# Designing a minibinder along the strand edge of a YopX domain

How do you grip a surface that would be content with water? Our site, on a YopX protein domain-containing protein from Bacillaceae, offers an exposed strand edge flanked by polar and charged groups. A binder has to compensate for the water it displaces from them.

Here is the target: MANYESRMRTSYFNVKDEDAFLNEINELELDADIEKTDHGFILLGSDFTYGSQEQLDENGDYIGEKEVSVFTIIQNHLKEGEIVLVNSIGYEKMKYLHGTSFIITPKVVLSVCAEEAVKEKAVELGLLTKDQADNLECIL

And here is our starting minibinder, 68 residues long: SPMEEAFALLPPPNRAVADKIARLAREEAGDDPLEIVAEAVSENDVPTVRIVVRRNGEVTLTALIRIN

A model of the two together, with the target as the first chain:
Amino acid sequence: MANYESRMRTSYFNVKDEDAFLNEINELELDADIEKTDHGFILLGSDFTYGSQEQLDENGDYIGEKEVSVFTIIQNHLKEGEIVLVNSIGYEKMKYLHGTSFIITPKVVLSVCAEEAVKEKAVELGLLTKDQADNLECIL
Amino acid sequence: SPMEEAFALLPPPNRAVADKIARLAREEAGDDPLEIVAEAVSENDVPTVRIVVRRNGEVTLTALIRIN
């Protein structure tokens, strides 16, 4: 399982204070490009659920990395009523393929795996039994 | 219950979202084994309740809901 890759992007979203948002997010090492467009901000890249921030002691010496939630930063800066969709895929060639989607509001981050969601719907509709769903896999 | 103790940390509008998650998960699970775990966590020093719903041992939904 050596070559796992991911792709992740957000919908467009607006923030309360653009400079404050950029100052906070740009302090992180992220696997994402941050773009300001006429429709708002967008993040796109690899897996940017978390970024890292260098930690220094009182003398300015490196002592480690802190993992920082990017979705929490987005939440802190969202205008009231804004909602962000995030789509994420992960893959290793054709051996593994999966998708997860997120909804971000100022107060909630919701996450759902696509495969589990469609299996749940299929069982609810009577297209699969529970046992069939549990034994259905996309792996080689 | 530990789940109800965690939900009680949430202000009313946020608690309503958590309650809906739990109710819908139970309706969708029917007779399936269902586990709903909720715990207080800190996300970037923001007090938060993390809810993880497992049906038949598999995570079907995760939510992070702010306490304030």

All the structures and effects on binding that follow come from computer prediction, not laboratory measurement. Every replacement is made in the binder, on the best design so far.

## The strand edge and its neighbours

We begin with Leu64Lys, in the binder's third strand. Leu64 pairs backbones with the target's Val109 and rests its side chain against it. Predicted binding is unchanged. Lysine loses the packing but keeps the backbone hydrogen bond, which is probably what matters here. We keep leucine.

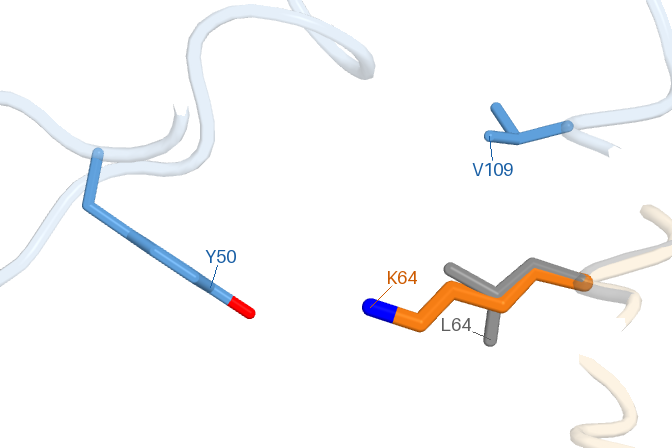
Leu64Lys beside Tyr50 and Val109, with the old side chain gray, the new one orange and target residues blue. Only one of the repeated predictions is pictured each time, with dashes for its possible hydrogen bonds; only those that persist from model to model count as bonds in the text.

Next is Glu43Tyr, in the first strand, where glutamate only grazes the target's Tyr50, Ser69 and Thr72. The modelled interface deteriorates. No reliable pose emerges; the ring may be too bulky, though such faint original contacts explain little.

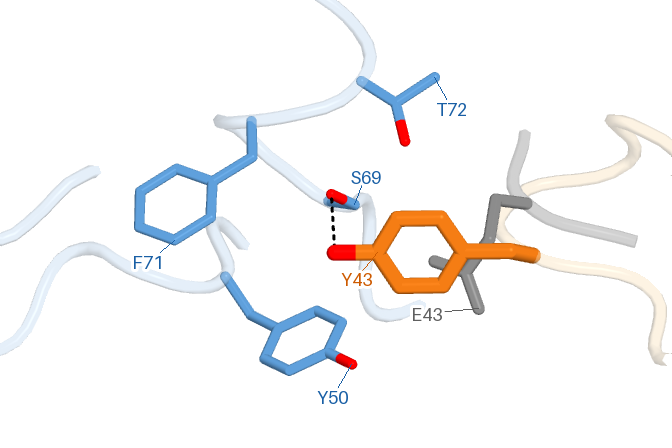
Glu43Tyr near target Tyr50, Ser69 and Thr72.

Arg66Leu replaces a busy third-strand residue. Arg66 hydrogen-bonds to the target's Asn76 and Thr72 backbone, lies against Gln75 and Lys107, and pairs backbones with Lys107. Predicted binding is reduced. The binder's placement becomes uncertain, plausibly because leucine lacks arginine's reach and hydrogen-bond donors.

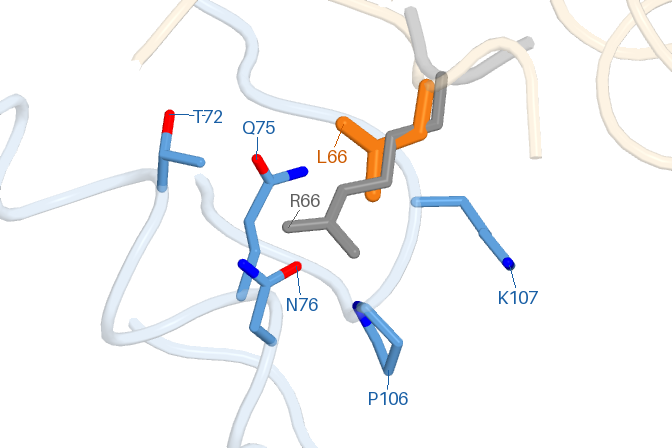
Arg66Leu with target Thr72, Gln75, Asn76 and Lys107.

Val17Ile alters a second-helix residue with no lasting target contact. The modelled interface is about as good as before. Isoleucine just reaches the target's Val108, apparently too lightly to matter, so valine stays.

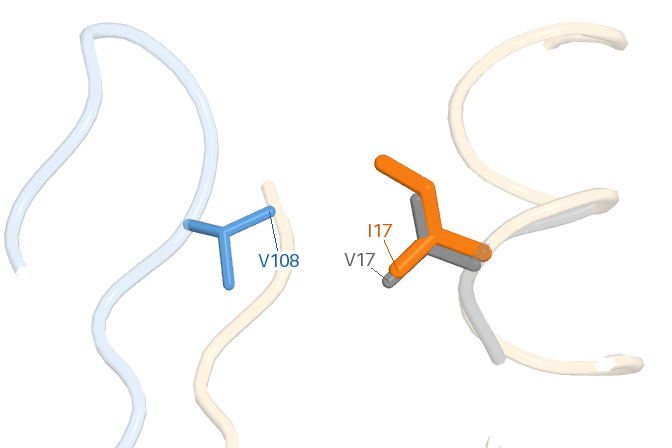
Val17Ile near target Val108.

## The acidic helix and the adjoining strand

Now consider Glu58Arg. In the third strand, Glu58 sits close to the target's Glu116, negative beside negative. Predicted binding is improved. Arginine lies against Glu116 and forms salt bridges with it and Asp134, so the likely gain comes from exchanging repulsion for attraction. We carry Arg58 forward.

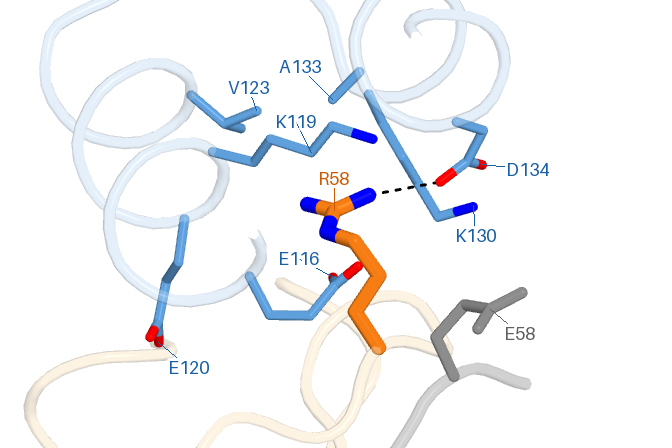
Glu58Arg among target residues including Glu116, Glu120 and Asp134.

The next trial combines Glu28Gln, in the second helix, with Ala29Tyr, in the following loop. Glu28 is near the target's like-charged Glu120; Ala29 has no consistent partner. The modelled interface improves. Both new residues nestle against Glu120, Tyr29 hydrogen-bonds to it, and the binder's Arg55 gains a salt bridge with target Asp134. Less repulsion and added contact could each help, and we keep both replacements.

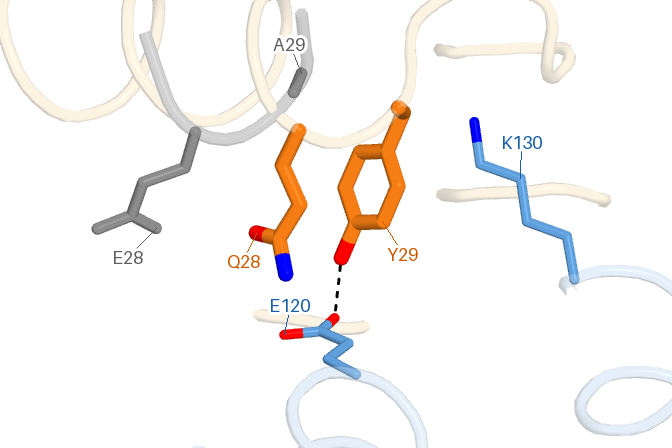
Glu28Gln and Ala29Tyr with target Glu120 and Lys130.

Then come Gln28Ser and Leu61Ile. Gln28 leans on the target's Glu120, and third-strand Leu61 on its Leu110. There is no real change in predicted binding. Serine hydrogen-bonds to Glu120, while isoleucine only skims Leu110 and Ser111, and the binder's Arg58 loses its bridge to Glu116. Gains and losses may cancel; neither replacement is kept.

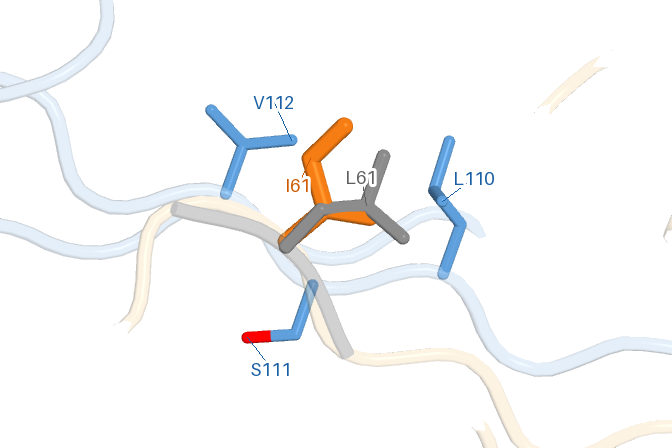
Leu61Ile beside target Leu110, Ser111 and Val112.

Ala63Glu changes a small third-strand residue that brushes the target's Val109 and Leu110. Predicted binding is much weaker. The model finds no dependable pose, perhaps because a larger, charged group fits poorly beside these nonpolar residues.

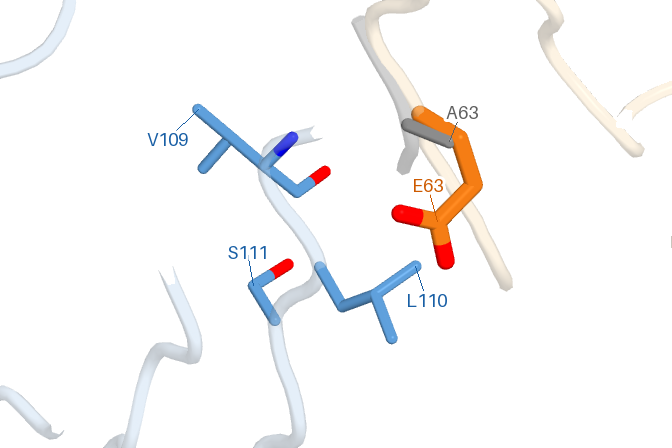
Ala63Glu beside target Val109, Leu110 and Ser111.

## The polar helix and the charged rim

Thr48Tyr takes us to the second strand, where threonine makes no persistent target contact. The modelled interface improves greatly. Tyrosine hydrogen-bonds to the target's Thr72 and Gln75, its ring apparently spanning a gap that threonine cannot. The binder's Glu43 also settles against target Tyr50 and Ser69, hydrogen-bonding to Tyr50, although Arg66 gives up its bond to Thr72. Tyr48 joins the best design so far.

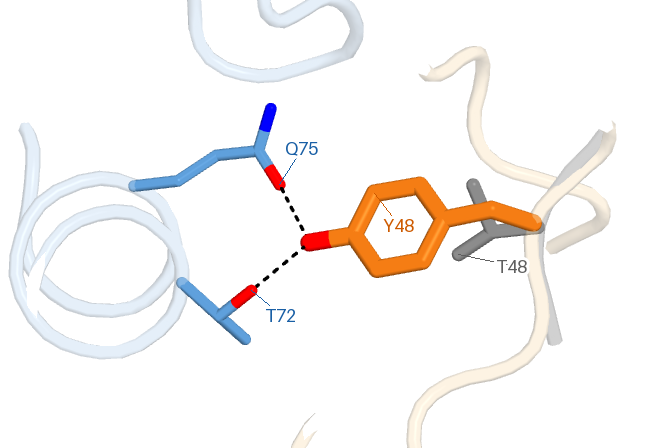
Thr48Tyr with target Thr72 and Gln75.

Gln28Glu restores the original charge where glutamine now only lightly meets the target's Glu120 and Lys130. Predicted binding is reduced. Glutamate lands near target Glu124, and the binder's Arg55 and Asn56 lose their links to Asp134. Repulsion is a likely cause, at least with these neighbours.

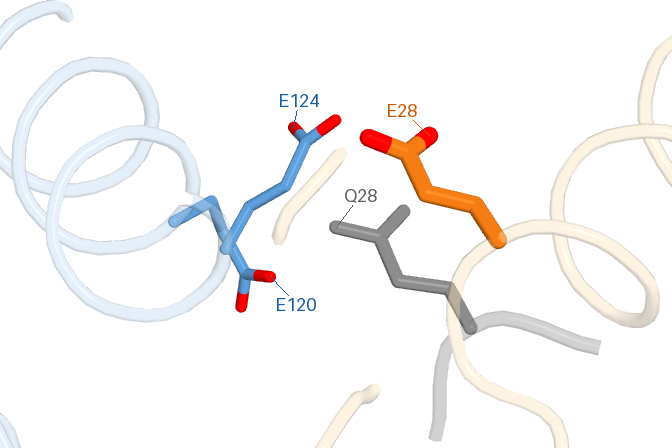
Gln28Glu near target Glu120 and Glu124.

Tyr48Phe removes just the hydroxyl that bonds to the target's Thr72 and Gln75. The modelled interface deteriorates. Phenylalanine makes only glancing contact with them, and the binder's Glu43 slips off Ser69. The hydroxyl therefore seems to supply something the ring alone cannot.

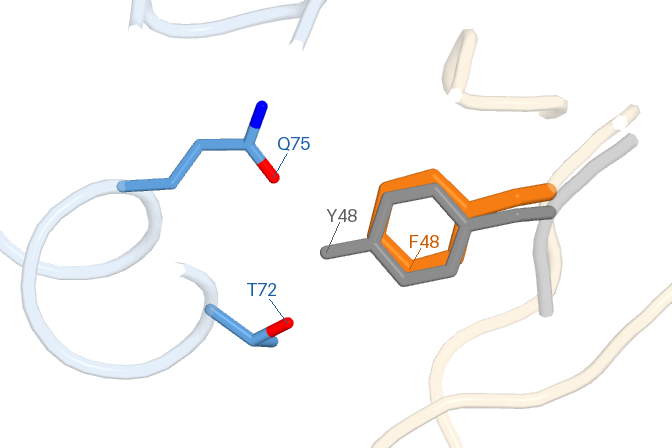
Tyr48Phe with target Thr72 and Gln75.

Now Gln28Glu is paired with Asp32Ser. Gln28 skirts the target's Glu120 and Lys130, while Asp32, in a loop, sits against Lys130 in a salt bridge. Predicted binding is essentially unchanged. Glu28 approaches Glu120 but gains a backbone hydrogen bond to Lys130; serine loses the bridge. Removing one acid may offset adding another, so the cost of Glu28 seems to depend on context. We keep neither.

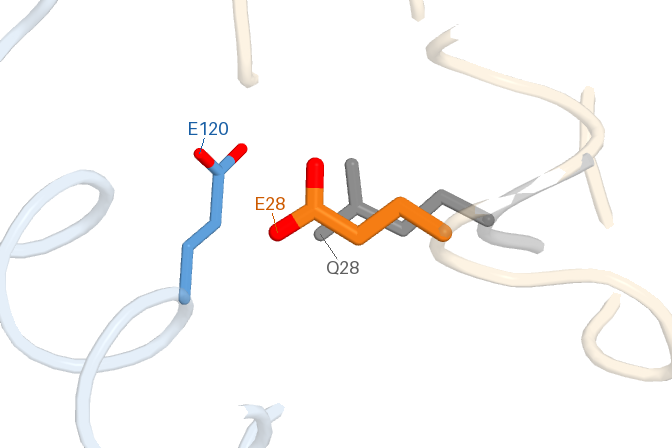
Gln28Glu near target Glu120.

Arg55Leu and Leu61Phe come together. Second-strand Arg55 forms a salt bridge with the target's Asp134, and Leu61 rests on its Leu110. The modelled interface deteriorates sharply. Leu55 scarcely reaches Asp134, the binder's Asn56 loses its bond there, and Phe61 contacts Val112 instead of Leu110. Lost charge pairing or altered packing could be responsible.

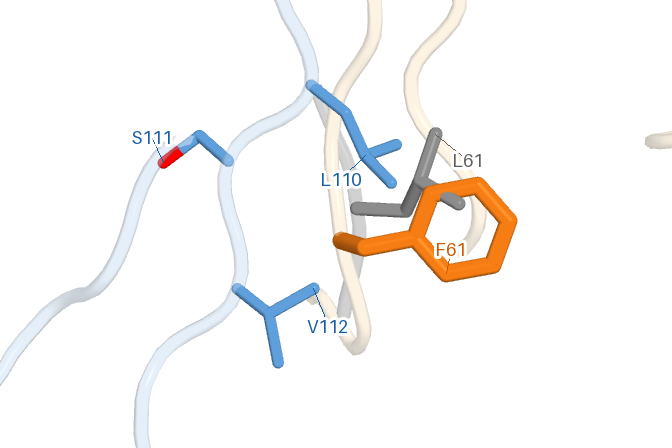
Leu61Phe beside target Leu110, Ser111 and Val112.

Next we take Glu43Arg with Arg55Ser. Glu43 hydrogen-bonds to the target's Tyr50 and lies against it and Ser69; Arg55 pairs with its Asp134. Predicted binding is far weaker. Arg43 keeps only the hydrogen bond, Ser55 has no stable partner, and the binder's Arg58 loses a bridge to Glu137. Both large losses involving Arg55 suggest it matters, but neither trial isolates it.

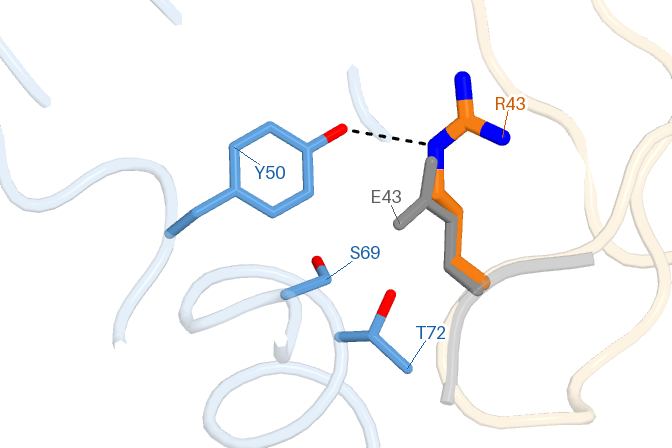
Glu43Arg with target Tyr50, Ser69 and Thr72.

Arg58Glu reverses an earlier replacement. Arg58 now bridges to the target's Glu115, Glu116 and Glu137, though it also lies near positively charged Lys119. Predicted binding holds about steady. Glutamate makes only faint contact with Glu116, while the binder's Leu61 gains packing against Val112. The contacts do not fully explain this; perhaps arginine matters less once other anchors exist. It stays in place.

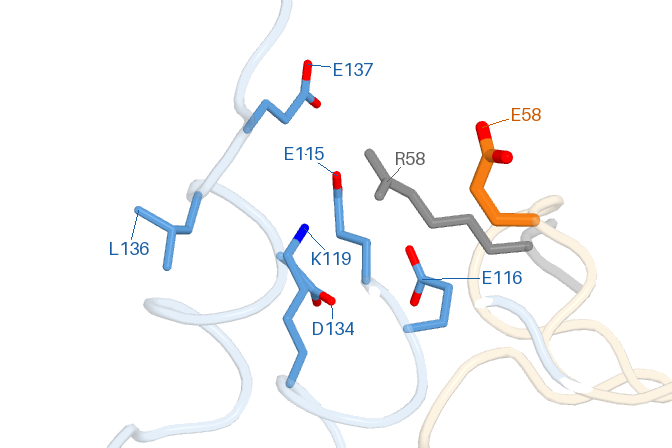
Arg58Glu among target Glu115, Glu116, Lys119 and Glu137.

## Around the paired strands

Arg66Tyr replaces the arginine that hydrogen-bonds to the target's Gln75 and Asn76 and pairs backbones with Lys107. Predicted binding is greatly reduced. No trustworthy pose remains. As with leucine, the substitute probably cannot reproduce arginine's long, flexible reach and polar tip.

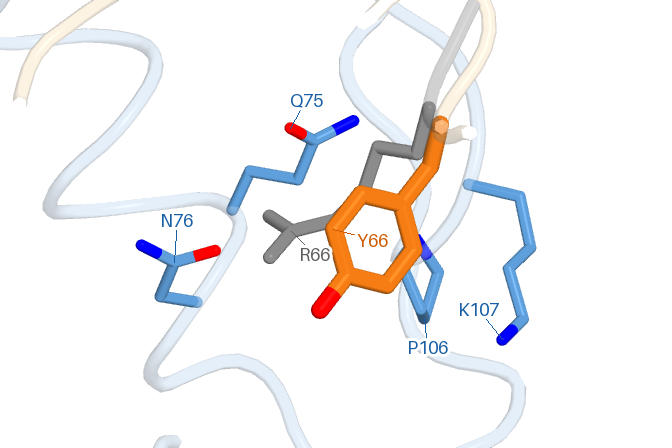
Arg66Tyr with target Gln75, Asn76 and Lys107.

Gln28Glu now comes with Glu43Gln. Gln28 lightly contacts the target's Glu120 and Lys130, and Glu43 engages its Tyr50 and Ser69. The modelled interface deteriorates. Glu28 sits near Glu120, despite gaining a backbone bond to Lys130; Gln43 still bonds to Tyr50 but no longer lies against it. Since Gln28Glu alone also lowers predicted binding, Gln43 need not be the cause.

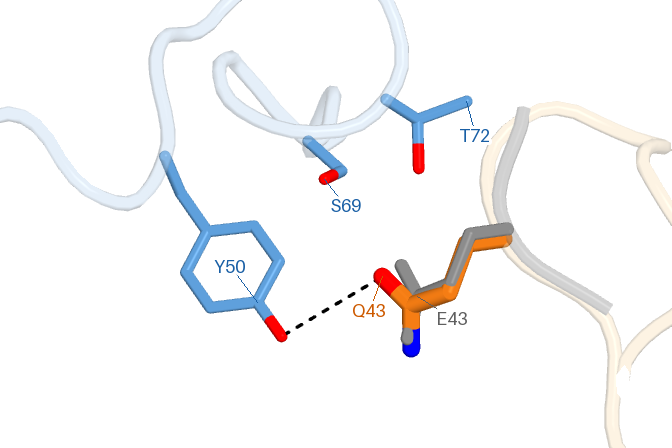
Glu43Gln with target Tyr50, Ser69 and Thr72.

Leu64Gln returns to the leucine that meets the target's Val109 through both backbone and side chain. We see unchanged predicted binding. Like lysine, glutamine keeps only the backbone bond, again suggesting that the side-chain contact is dispensable. Leucine remains.

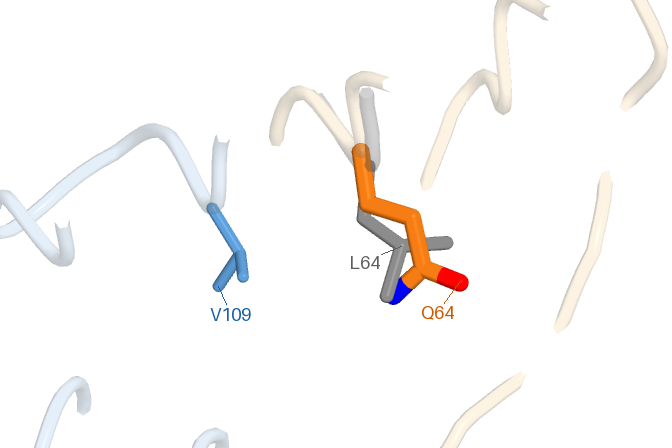
Leu64Gln beside target Val109.

Ile65Ala and Arg66Pro alter neighbours in the third strand. Ile65 sits against the target's Val108, and Arg66 bonds to its Gln75, Asn76 and Lys107. Predicted binding is much weaker. The pose cannot be assigned reliably. Alanine offers less nonpolar surface, and proline lacks both arginine's tip and a backbone NH for strand pairing; either replacement could contribute.

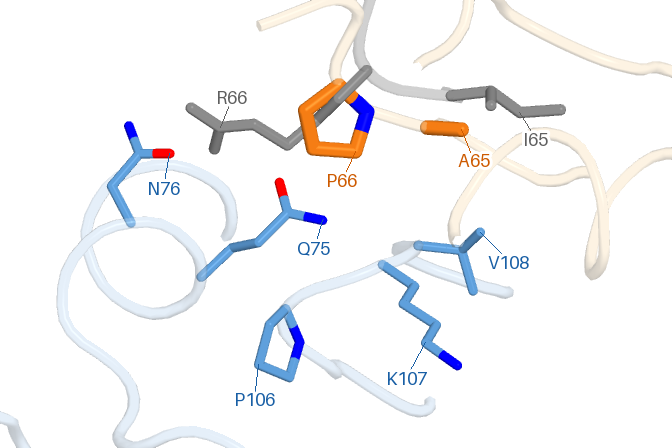
Ile65Ala and Arg66Pro with target Gln75, Asn76, Lys107 and Val108.

## The whole interface

The best design overall carries Glu28Gln, Ala29Tyr, Thr48Tyr and Glu58Arg. Its interface is confidently modelled, and its predicted binding is much stronger than at the start.

Its sequence is: SPMEEAFALLPPPNRAVADKIARLAREQYGDDPLEIVAEAVSENDVPYVRIVVRRNGRVTLTALIRIN

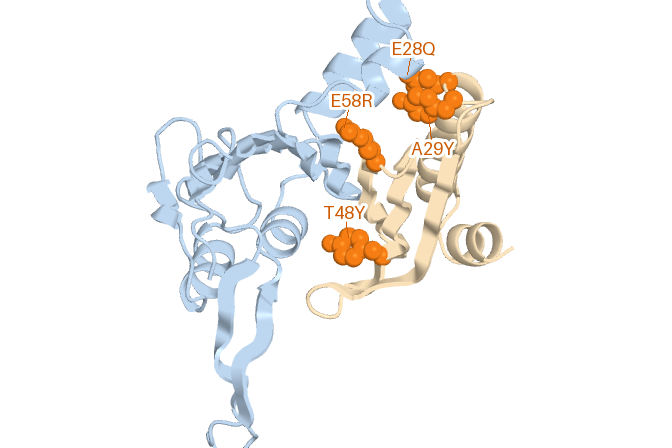
The final complex, with the target pale blue, the binder pale orange and side chains that differ from the start as orange spheres.

So what does this target want? The predictions favor a strand that pairs binder Thr62, Leu64 and Arg66 with target Ser111, Val109 and Lys107. Position 64 tolerates polar side chains, and 63 does better with alanine than glutamate. Leu61 and Ile65 supply nonpolar packing, though neither is tested alone.

Toward the target's polar helix, the predictions favor long hydrogen-bonding side chains: arginine at 66 and tyrosine, hydroxyl included, at 48. Alongside them, binder Glu43 and Asn44 hold the target's Tyr50 and Ser69.

Toward the acidic face, they favor neutral polar residues, Gln28 and Tyr29, and probably arginine at 55; the benefit of Arg58 depends on context. They argue against leucine or tyrosine at 66, tyrosine at 43, glutamate at 63, and an acid at 28 while Asp32 is present.